Nanobody substitutions against a Legionella vir region protein

Target, the Legionella vir region protein: MSSTCEKEPNHYDKRIDTLFSRLGSIYGYVWWSCFKTESMLNMAKKEWSEGLHRFDNTVLKDALFYFRENSNFPPTLPQFIERCKASVRRNDFCSAKAELQQRIDTKIALKHIQNLYALLKH

Starting nanobody: QVQLVESGGGLVQAGGSLRLSCAASGFTISGAYLAWYRQAPGKEREWVAAIDPVSDDTKYADSVKGRFTISRDNAKNTVYLQMNSLKPEDTAVYYCYVQSSSSYWGQGTQVTVSA

Predicted starting complex, target first:
């Protein structure tokens, strides 16, 4: 049975190392004090990588910005994930709103063209 | 290339002192989380001391408070651990840890404290 727990460089996702660095820069030792052993640090990075792999960089940045601007305490992973989900829902809403507005604009343009065509027949 | 190289370990009598150095190359330690961990035989690597990148305050495990001092020299890109009043319980391999945009571990330096 081979051991895989001896990995030393970036194990999971370079984004998680950056995210931990940013959370440490925002919250200082309150963030870092959670990692008293190598096992705790490695498991935390593993859990965050697995929990966040489906979110793109824009979503991760939105969630990080939210905590920087609105929280005196560093998030737990479930709290960070919830902000990521909220960011995805907001982006979907904004995209749906923009698509609806484009369809409304198209319908208005078509009516304008139809009115012009009816005017020219006479 | 990125490297962390620890030095300054060795054999010392209880009550003695050692100063560990961790020289970084290929990246800057300025603004990074800087820490020392240690691993005693049969145990997992455990946190010893750190410099907070935000406040620049130093923090220590209860077992080393008042005896160990972490510091840095940004011009030499080096992290230090001054270890005073050493005890046999401090015997371990000591590892430098740096977290910036990436995380880095040194190769470790052995500290052995004889009774």
């Amino acid at each position: 049975m081979s051991s895989t727990c001896e990995k030393e460089p970036n194990h999971y996702d370079k984004r998680i190392d950056t995210l931990f660095s940013r959370l440490g820069s925002i919250y200082g030792y309150v963030w870092w004090s959670c990692f008293k052993t190598e096992s705790m640090l490695n498991m935390a990075k593993k859990e965050w990588s697995e929990g966040l792999h489906r979110f793109d960089n824009t979503v991760l940045k939105d969630a990080l910005f939210y905590f920087r601007e609105n929280s005196n305490f560093p998030p737990t992973l479930p709290q960070f994930i919830e902000r990521c989900k909220a960011s995805v829902r907001r982006n979907d809403f904004c995209s749906a709103k923009a698509e609806l507005q484009q369809r409304i604009d198209t319908k208005i343009a078509l009516k304008h063209i139809q009115n012009l065509y009816a005017l020219l027949k006479h | 290339q990125v490297q962390l190289v620890e030095s300054g370990g060795g054999l010392v009598q209880a009550g003695g002192s050692l100063r560990l150095s961790c020289a970084a190359s290929g990246f800057t330690i300025s603004g990074a989380y800087l820490a020392w961990y240690r691993q005693a035989p049969g145990k997992e690597r455990e946190w010893v001391a750190a410099i907070d990148p935000v406040s620049d305050d130093t923090k220590y495990a209860d077992s080393v408070k008042g005896r160990f001092t972490i510091s840095r020299d940004n011009a030499k890109n080096t992290v230090y651990l001054q270890m005073n009043s050493l005890k046999p319980e401090d015997t371990a391999v000591y590892y430098c840890y740096v977290q910036s945009s990436s995380s880095y571990w040194g190769q470790g330096t052995q500290v052995t404290v004889s009774a």

The site spans helical target residues between Asp17 and Lys45, plus loop residues Tyr12, Gly28 and Phe35 to Thr37. At the start, the nanobody's CDR1 touches target Trp32, its CDR2 lies against Ser25, Gly28, Tyr29 and Trp32, and its CDR3 reaches Asp17, Thr18, Ser21, Trp32, Leu41 and Lys45. Its framework meets target Tyr29 and Phe35 to Glu38. Numbering is sequential along each chain, not by an antibody scheme.

All structures and outcomes here come from a prediction model, and no binding was measured. Each trial alters the incumbent, the best nanobody so far, and is compared with it.

1. What follows from changing Lys59 to Asn in CDR2? Prediction: the substitution is disfavored by the calculation. Lys59 packs against target Tyr29, whereas the variant has no reliable placement on the target. The shorter side chain may cover the ring less well in this setting. The starting design stays.

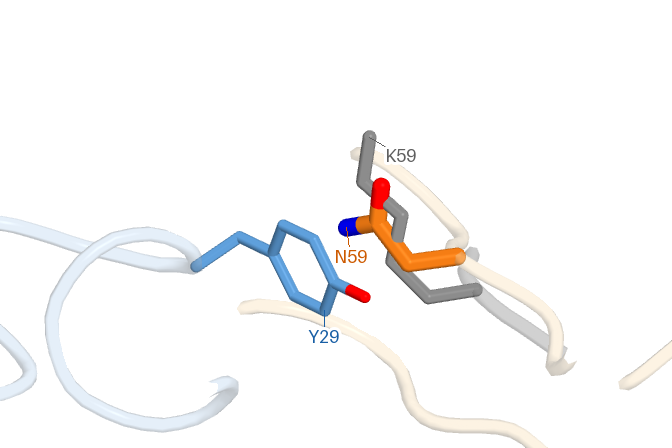
Lys59 to Asn beside target Tyr29, with the old side chain gray, the new one orange and target residues blue. Here and below, any dashes link polar atoms that lie close in one sampled model; the description keeps to bonds found in a majority of the models.

2. How does Ser102 to Leu in CDR3 fare? Prediction: it is expected to enhance affinity. Both side chains only graze target Asp17, but neighboring binder Ser101 gains a backbone-to-backbone hydrogen bond with target Thr18. The benefit may therefore come from how the loop sits. The Leu102 design becomes the incumbent.

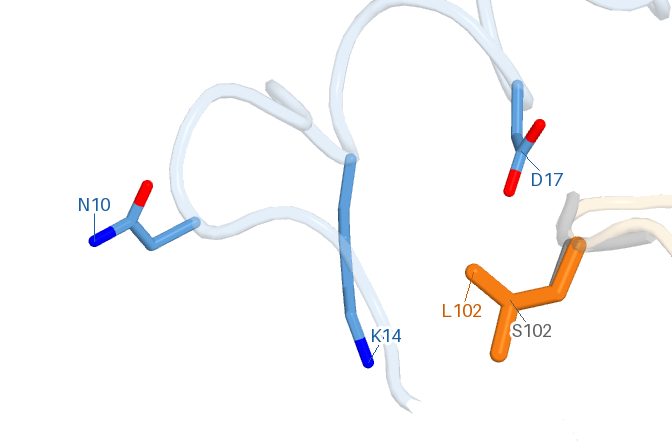
Ser102 to Leu with target Asn10, Lys14 and Asp17.

3. What about Leu102 to Tyr at the same position? Prediction: it underperforms in silico by a wide margin. The model cannot place the variant with confidence, a result that leucine's faint contact with target Asp17 does not explain. Leu102 stays.

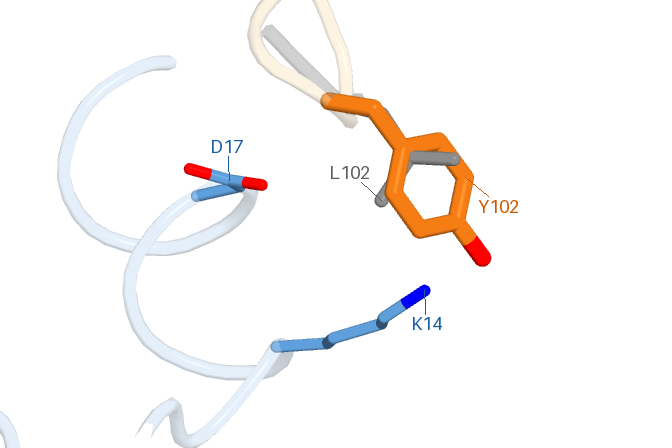
Leu102 to Tyr, overlaid on the earlier pose, with target Lys14 and Asp17.

4. What does Lys59 to Asn do now that Leu102 is present? Prediction: it is strongly disfavored. Lysine again rests on target Tyr29, and the asparagine variant again lacks a dependable pose. That packing may matter in both backgrounds, and the incumbent stands.

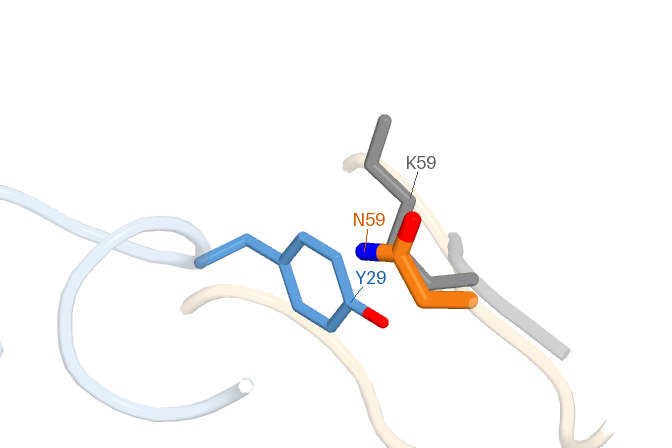
Lys59 to Asn next to target Tyr29.

5. How do Asp52 to Pro in CDR2, with Ser101 to Thr and Leu102 to Phe in CDR3, fare together? Prediction: they are expected to reduce affinity greatly. In the incumbent, Asp52 packs on target Gly28 and Tyr29 and hydrogen-bonds to the Tyr29 backbone, Ser101 bonds to target Thr18, and Leu102 brushes target Asp17. The variant's placement is uncertain. Proline lacks a polar side chain and restricts the backbone, but blame cannot be assigned among these substitutions. All are dropped.

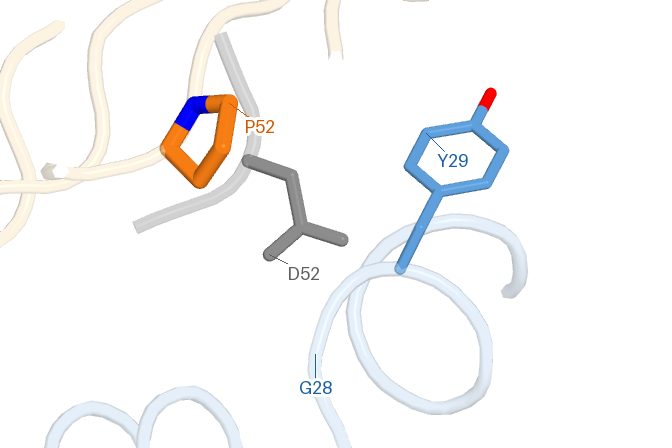
Asp52 to Pro, overlaid on the earlier pose, with target Gly28 and Tyr29.

6. What comes of combining Pro53 to Gln in CDR2, Lys59 to Asn and Leu102 to Tyr? Prediction: the combination outperforms the incumbent in silico. Pro53 only packed against target Trp32. Gln53, whose amide can both donate and accept hydrogen bonds, bonds to Trp32 and to the side chains and backbones of target Ser21 and Ser25, while packing on Gly24 and Ser25. Asn59 still rests on target Tyr29, and Tyr102 only skims target Asp17.

Elsewhere, binder Glu44 gains a bond to the backbone of target Ser39. Binder Asp52 loses its packing on Tyr29, Ser100 its bond to Ser21, and Ser101 its backbone-to-backbone bond with Thr18. Since Asn59 and Tyr102 were each disfavored alone, Gln53 plausibly drives the gain, though it is never tested by itself. All three are carried forward.

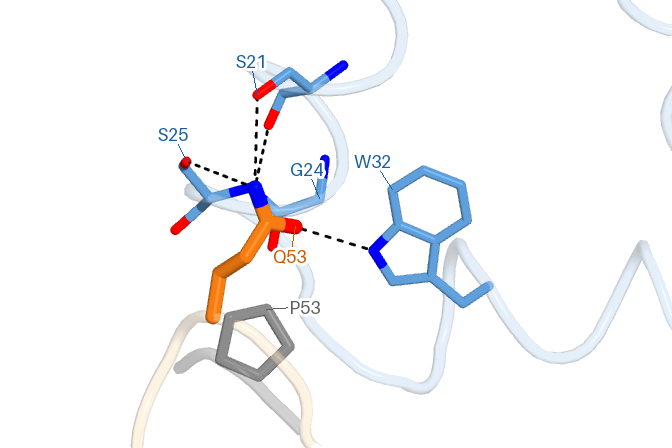
Pro53 to Gln with target Ser21, Gly24, Ser25 and Trp32.

7. What is the effect of Gln53 to Gly, Asn59 to Lys and Ser100 to Arg together? Prediction: the calculation heavily disfavors them, and no credible pose emerges. Glycine cannot supply glutamine's side-chain bonds to target Ser21, Ser25 and Trp32. The variant also replaces the asparagine on target Tyr29 and puts a long, charged residue where Ser100 lightly touched target Asp17, Thr18 and Ser21. Their separate effects are unknown, and none is kept.

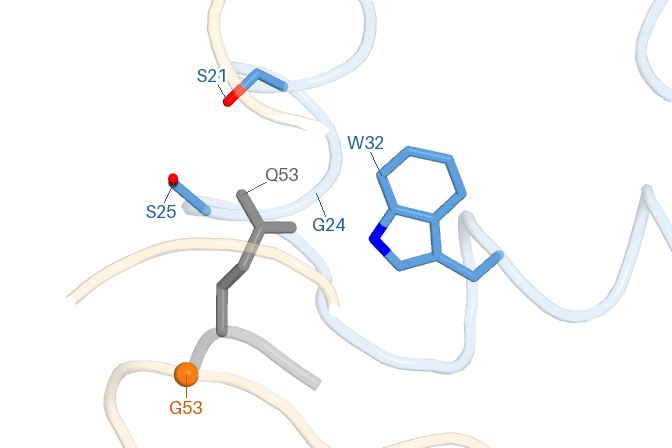
Gln53 to Gly, overlaid on the earlier pose, with target Ser21, Gly24, Ser25 and Trp32.

8. How does Tyr33 to Lys in CDR1 compare? Prediction: it is very harmful in the model. Tyr33 packs against target Trp32, while the lysine variant finds no convincing position. A flexible, charged chain may be a poor replacement for tyrosine's flat ring and hydroxyl. Tyr33 remains.

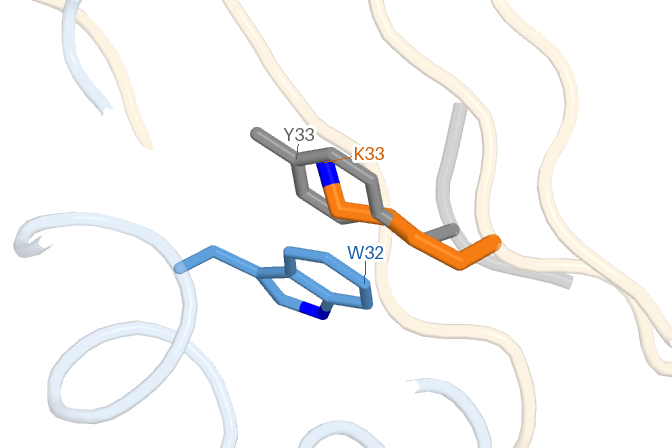
Tyr33 to Lys beside target Trp32.

9. What happens with Tyr102 to Asp? Prediction: a large reduction in affinity is expected. Tyrosine has only marginal contact with target Asp17, yet the variant cannot be placed reliably. Repulsion between the two aspartates is possible, but the contacts do not establish it. The incumbent keeps Tyr102.

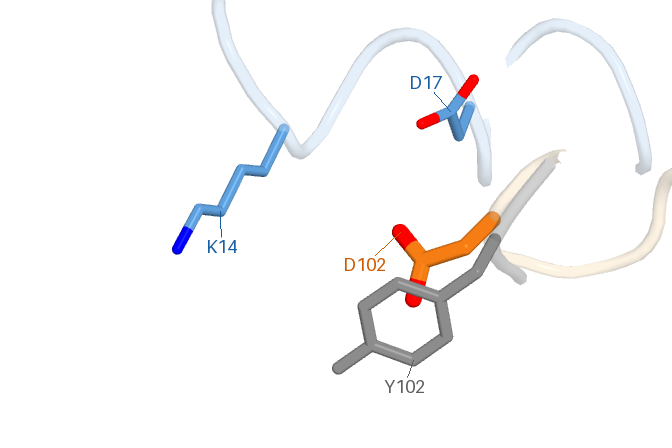
Tyr102 to Asp, overlaid on the earlier pose, with target Lys14 and Asp17.

10. What does Tyr33 to Phe do? Prediction: it falls far short of the incumbent in silico. Phenylalanine keeps the kind of ring that packs on target Trp32, yet the pose becomes uncertain. Together with trial 8, this suggests that the hydroxyl matters, although it shows no hydrogen bond to the target. Tyr33 is retained.

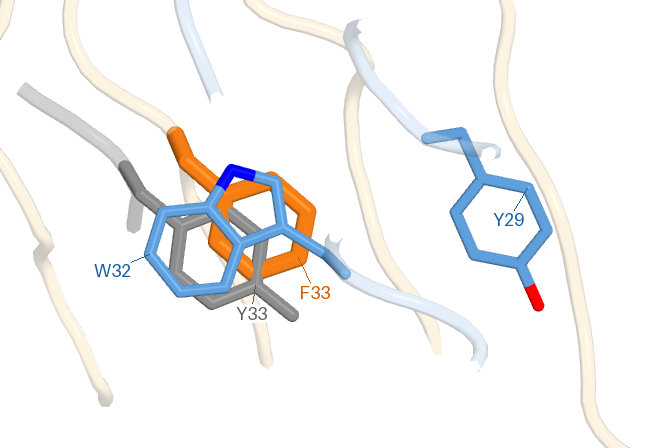
Tyr33 to Phe with target Tyr29 and Trp32.

11. How do Asp52 to Ser, Ser100 to Asp and Ser101 to Lys perform as a set? Prediction: they are strongly disfavored by the calculation. The two original serines only grazed target Asp17, Thr18 and Ser21, whereas Asp100 bonds through its backbone to Ser21, and Lys101 through its backbone to Thr18. However, Ser52 gives up aspartate's packing on target Gly28 and its bond to the Tyr29 backbone, and binder Val54 also loses Gly28. The CDR2 losses may outweigh the CDR3 gains, though the new charges could also contribute. The incumbent holds.

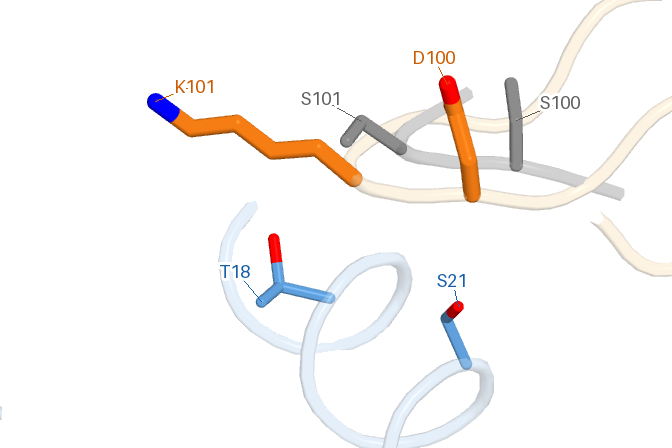
Ser101 to Lys and Ser100 to Asp with target Thr18 and Ser21.

12. What results from Asn59 to Asp? Prediction: affinity is expected to drop sharply. Asparagine packs against target Tyr29, but the similarly shaped aspartate yields no trustworthy pose. Since lysine and asparagine can each sit here in some background, negative charge beside the ring may be the difficulty. Asn59 stays.

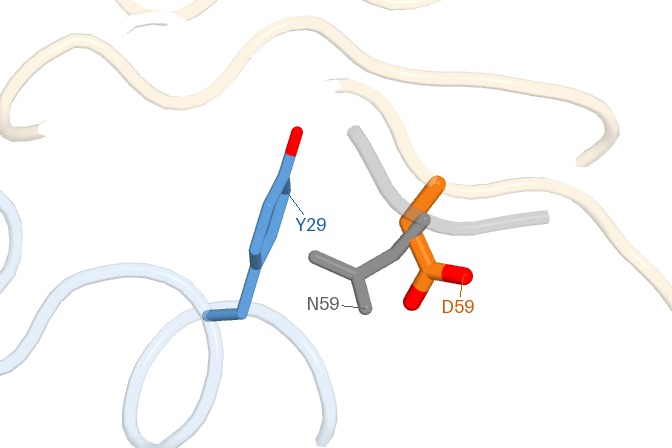
Asn59 to Asp beside target Tyr29.

13. How does Ser100 to Leu fare? Prediction: it underperforms badly in silico, with no settled placement. Serine makes only light contact with target Asp17, Thr18 and Ser21. The variants with arginine or aspartate here were also disfavored, so the position may need a small residue, though those carried other substitutions. Ser100 is kept.

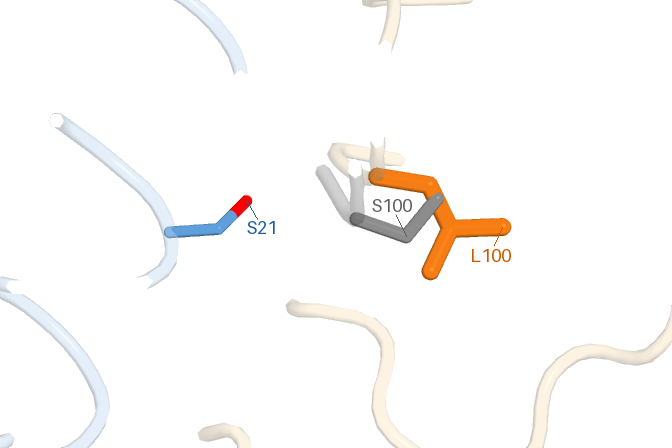
Ser100 to Leu near target Ser21.

14. What is the outcome of Ser103 to Pro in CDR3? Prediction: the calculation finds it highly harmful. Ser103 hydrogen-bonds to target Lys45, while the proline variant has no well-defined pose. Removing the hydroxyl and stiffening the loop could both contribute. The incumbent is unchanged.

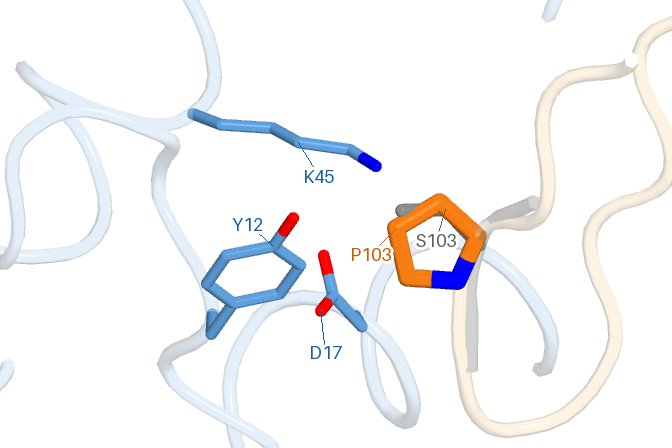
Ser103 to Pro with target Tyr12, Asp17 and Lys45.

15. What does Tyr104 to Arg in CDR3 bring? Prediction: it is favored by the calculation. Neither residue touches the target consistently, but adjacent binder Ser103 gains a hydrogen bond to target Tyr12. The effect is probably indirect, perhaps through the loop's position. Arg104 joins the incumbent.

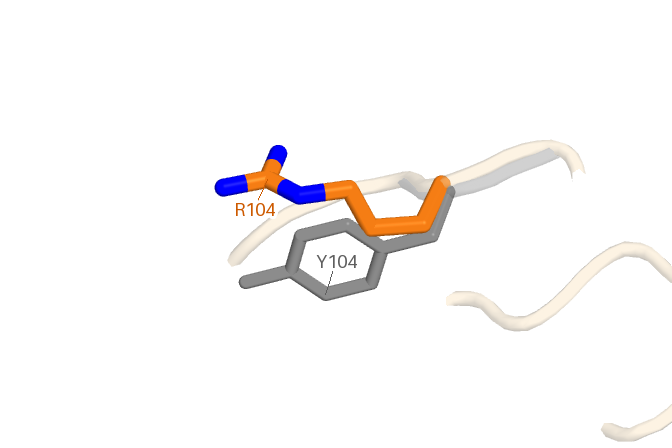
Tyr104 to Arg, with no target residue close enough to be drawn.

16. How do Tyr33 to Leu, Gln53 to Ile and, in CDR3, Gln99 to Phe fare together? Prediction: they are expected to reduce affinity severely, and the model finds no secure placement. In the incumbent, all three positions contact target Trp32. Gln53 also bonds to target Ser21 and Ser25, while Gln99 bonds to target Asp17 and Lys45 and packs on Asp17 and Ser21. Nonpolar side chains cannot make those bonds, which is a likely cause, though no substitution is isolated. None is adopted.

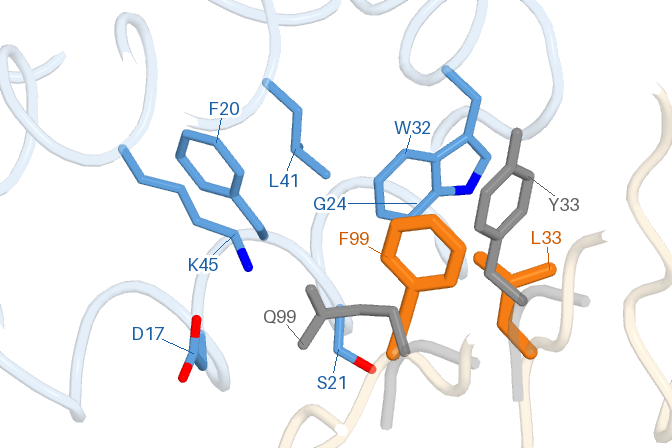
Gln99 to Phe and Tyr33 to Leu with target residues including Asp17, Ser21, Trp32 and Lys45.

The best design overall is that of trial 15, carrying Pro53 to Gln, Lys59 to Asn, Ser102 to Tyr and Tyr104 to Arg. It far outperforms the start in silico, and its interface is predicted with confidence.

Final nanobody: QVQLVESGGGLVQAGGSLRLSCAASGFTISGAYLAWYRQAPGKEREWVAAIDQVSDDTNYADSVKGRFTISRDNAKNTVYLQMNSLKPEDTAVYYCYVQSSYSRWGQGTQVTVSA

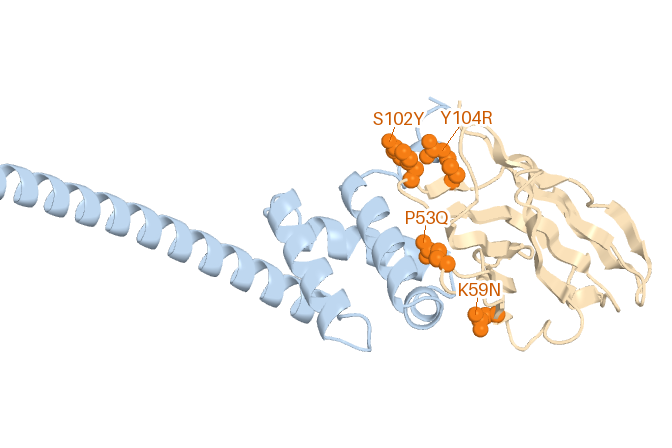
The final complex, with the target pale blue, the binder pale orange and side chains that differ from the start as orange spheres.

For this target, the predictions favor hydrogen-bonding side chains around its Trp32. Binder Gln53 reaches target Ser21, Ser25 and Trp32, Gln99 bridges target Asp17 and Lys45, and Ser103 bonds to target Tyr12, Asp17 and Lys45. They also favor binder Tyr33 against Trp32, Asp52 at target Gly28 and Tyr29, a small Ser100, and Arg104 despite its lack of steady contact. Binder Asn59 and Tyr102 are favored only in combination with Gln53.

Other contacts go untested by substitution. Binder Tyr37, Glu44, Arg45 and Trp47 hold the target from Phe35 to Ser39, including a salt bridge from Arg45 to target Glu38, and binder Tyr97 meets target Leu41 and Lys45.

The calculations argue against lysine or even phenylalanine at binder position 33, aspartate at 59 or 102, leucine at 100 and proline at 103. Less certainly, since these changes came in groups, they also discourage replacing Asp52 or trading the two interface glutamines for nonpolar residues.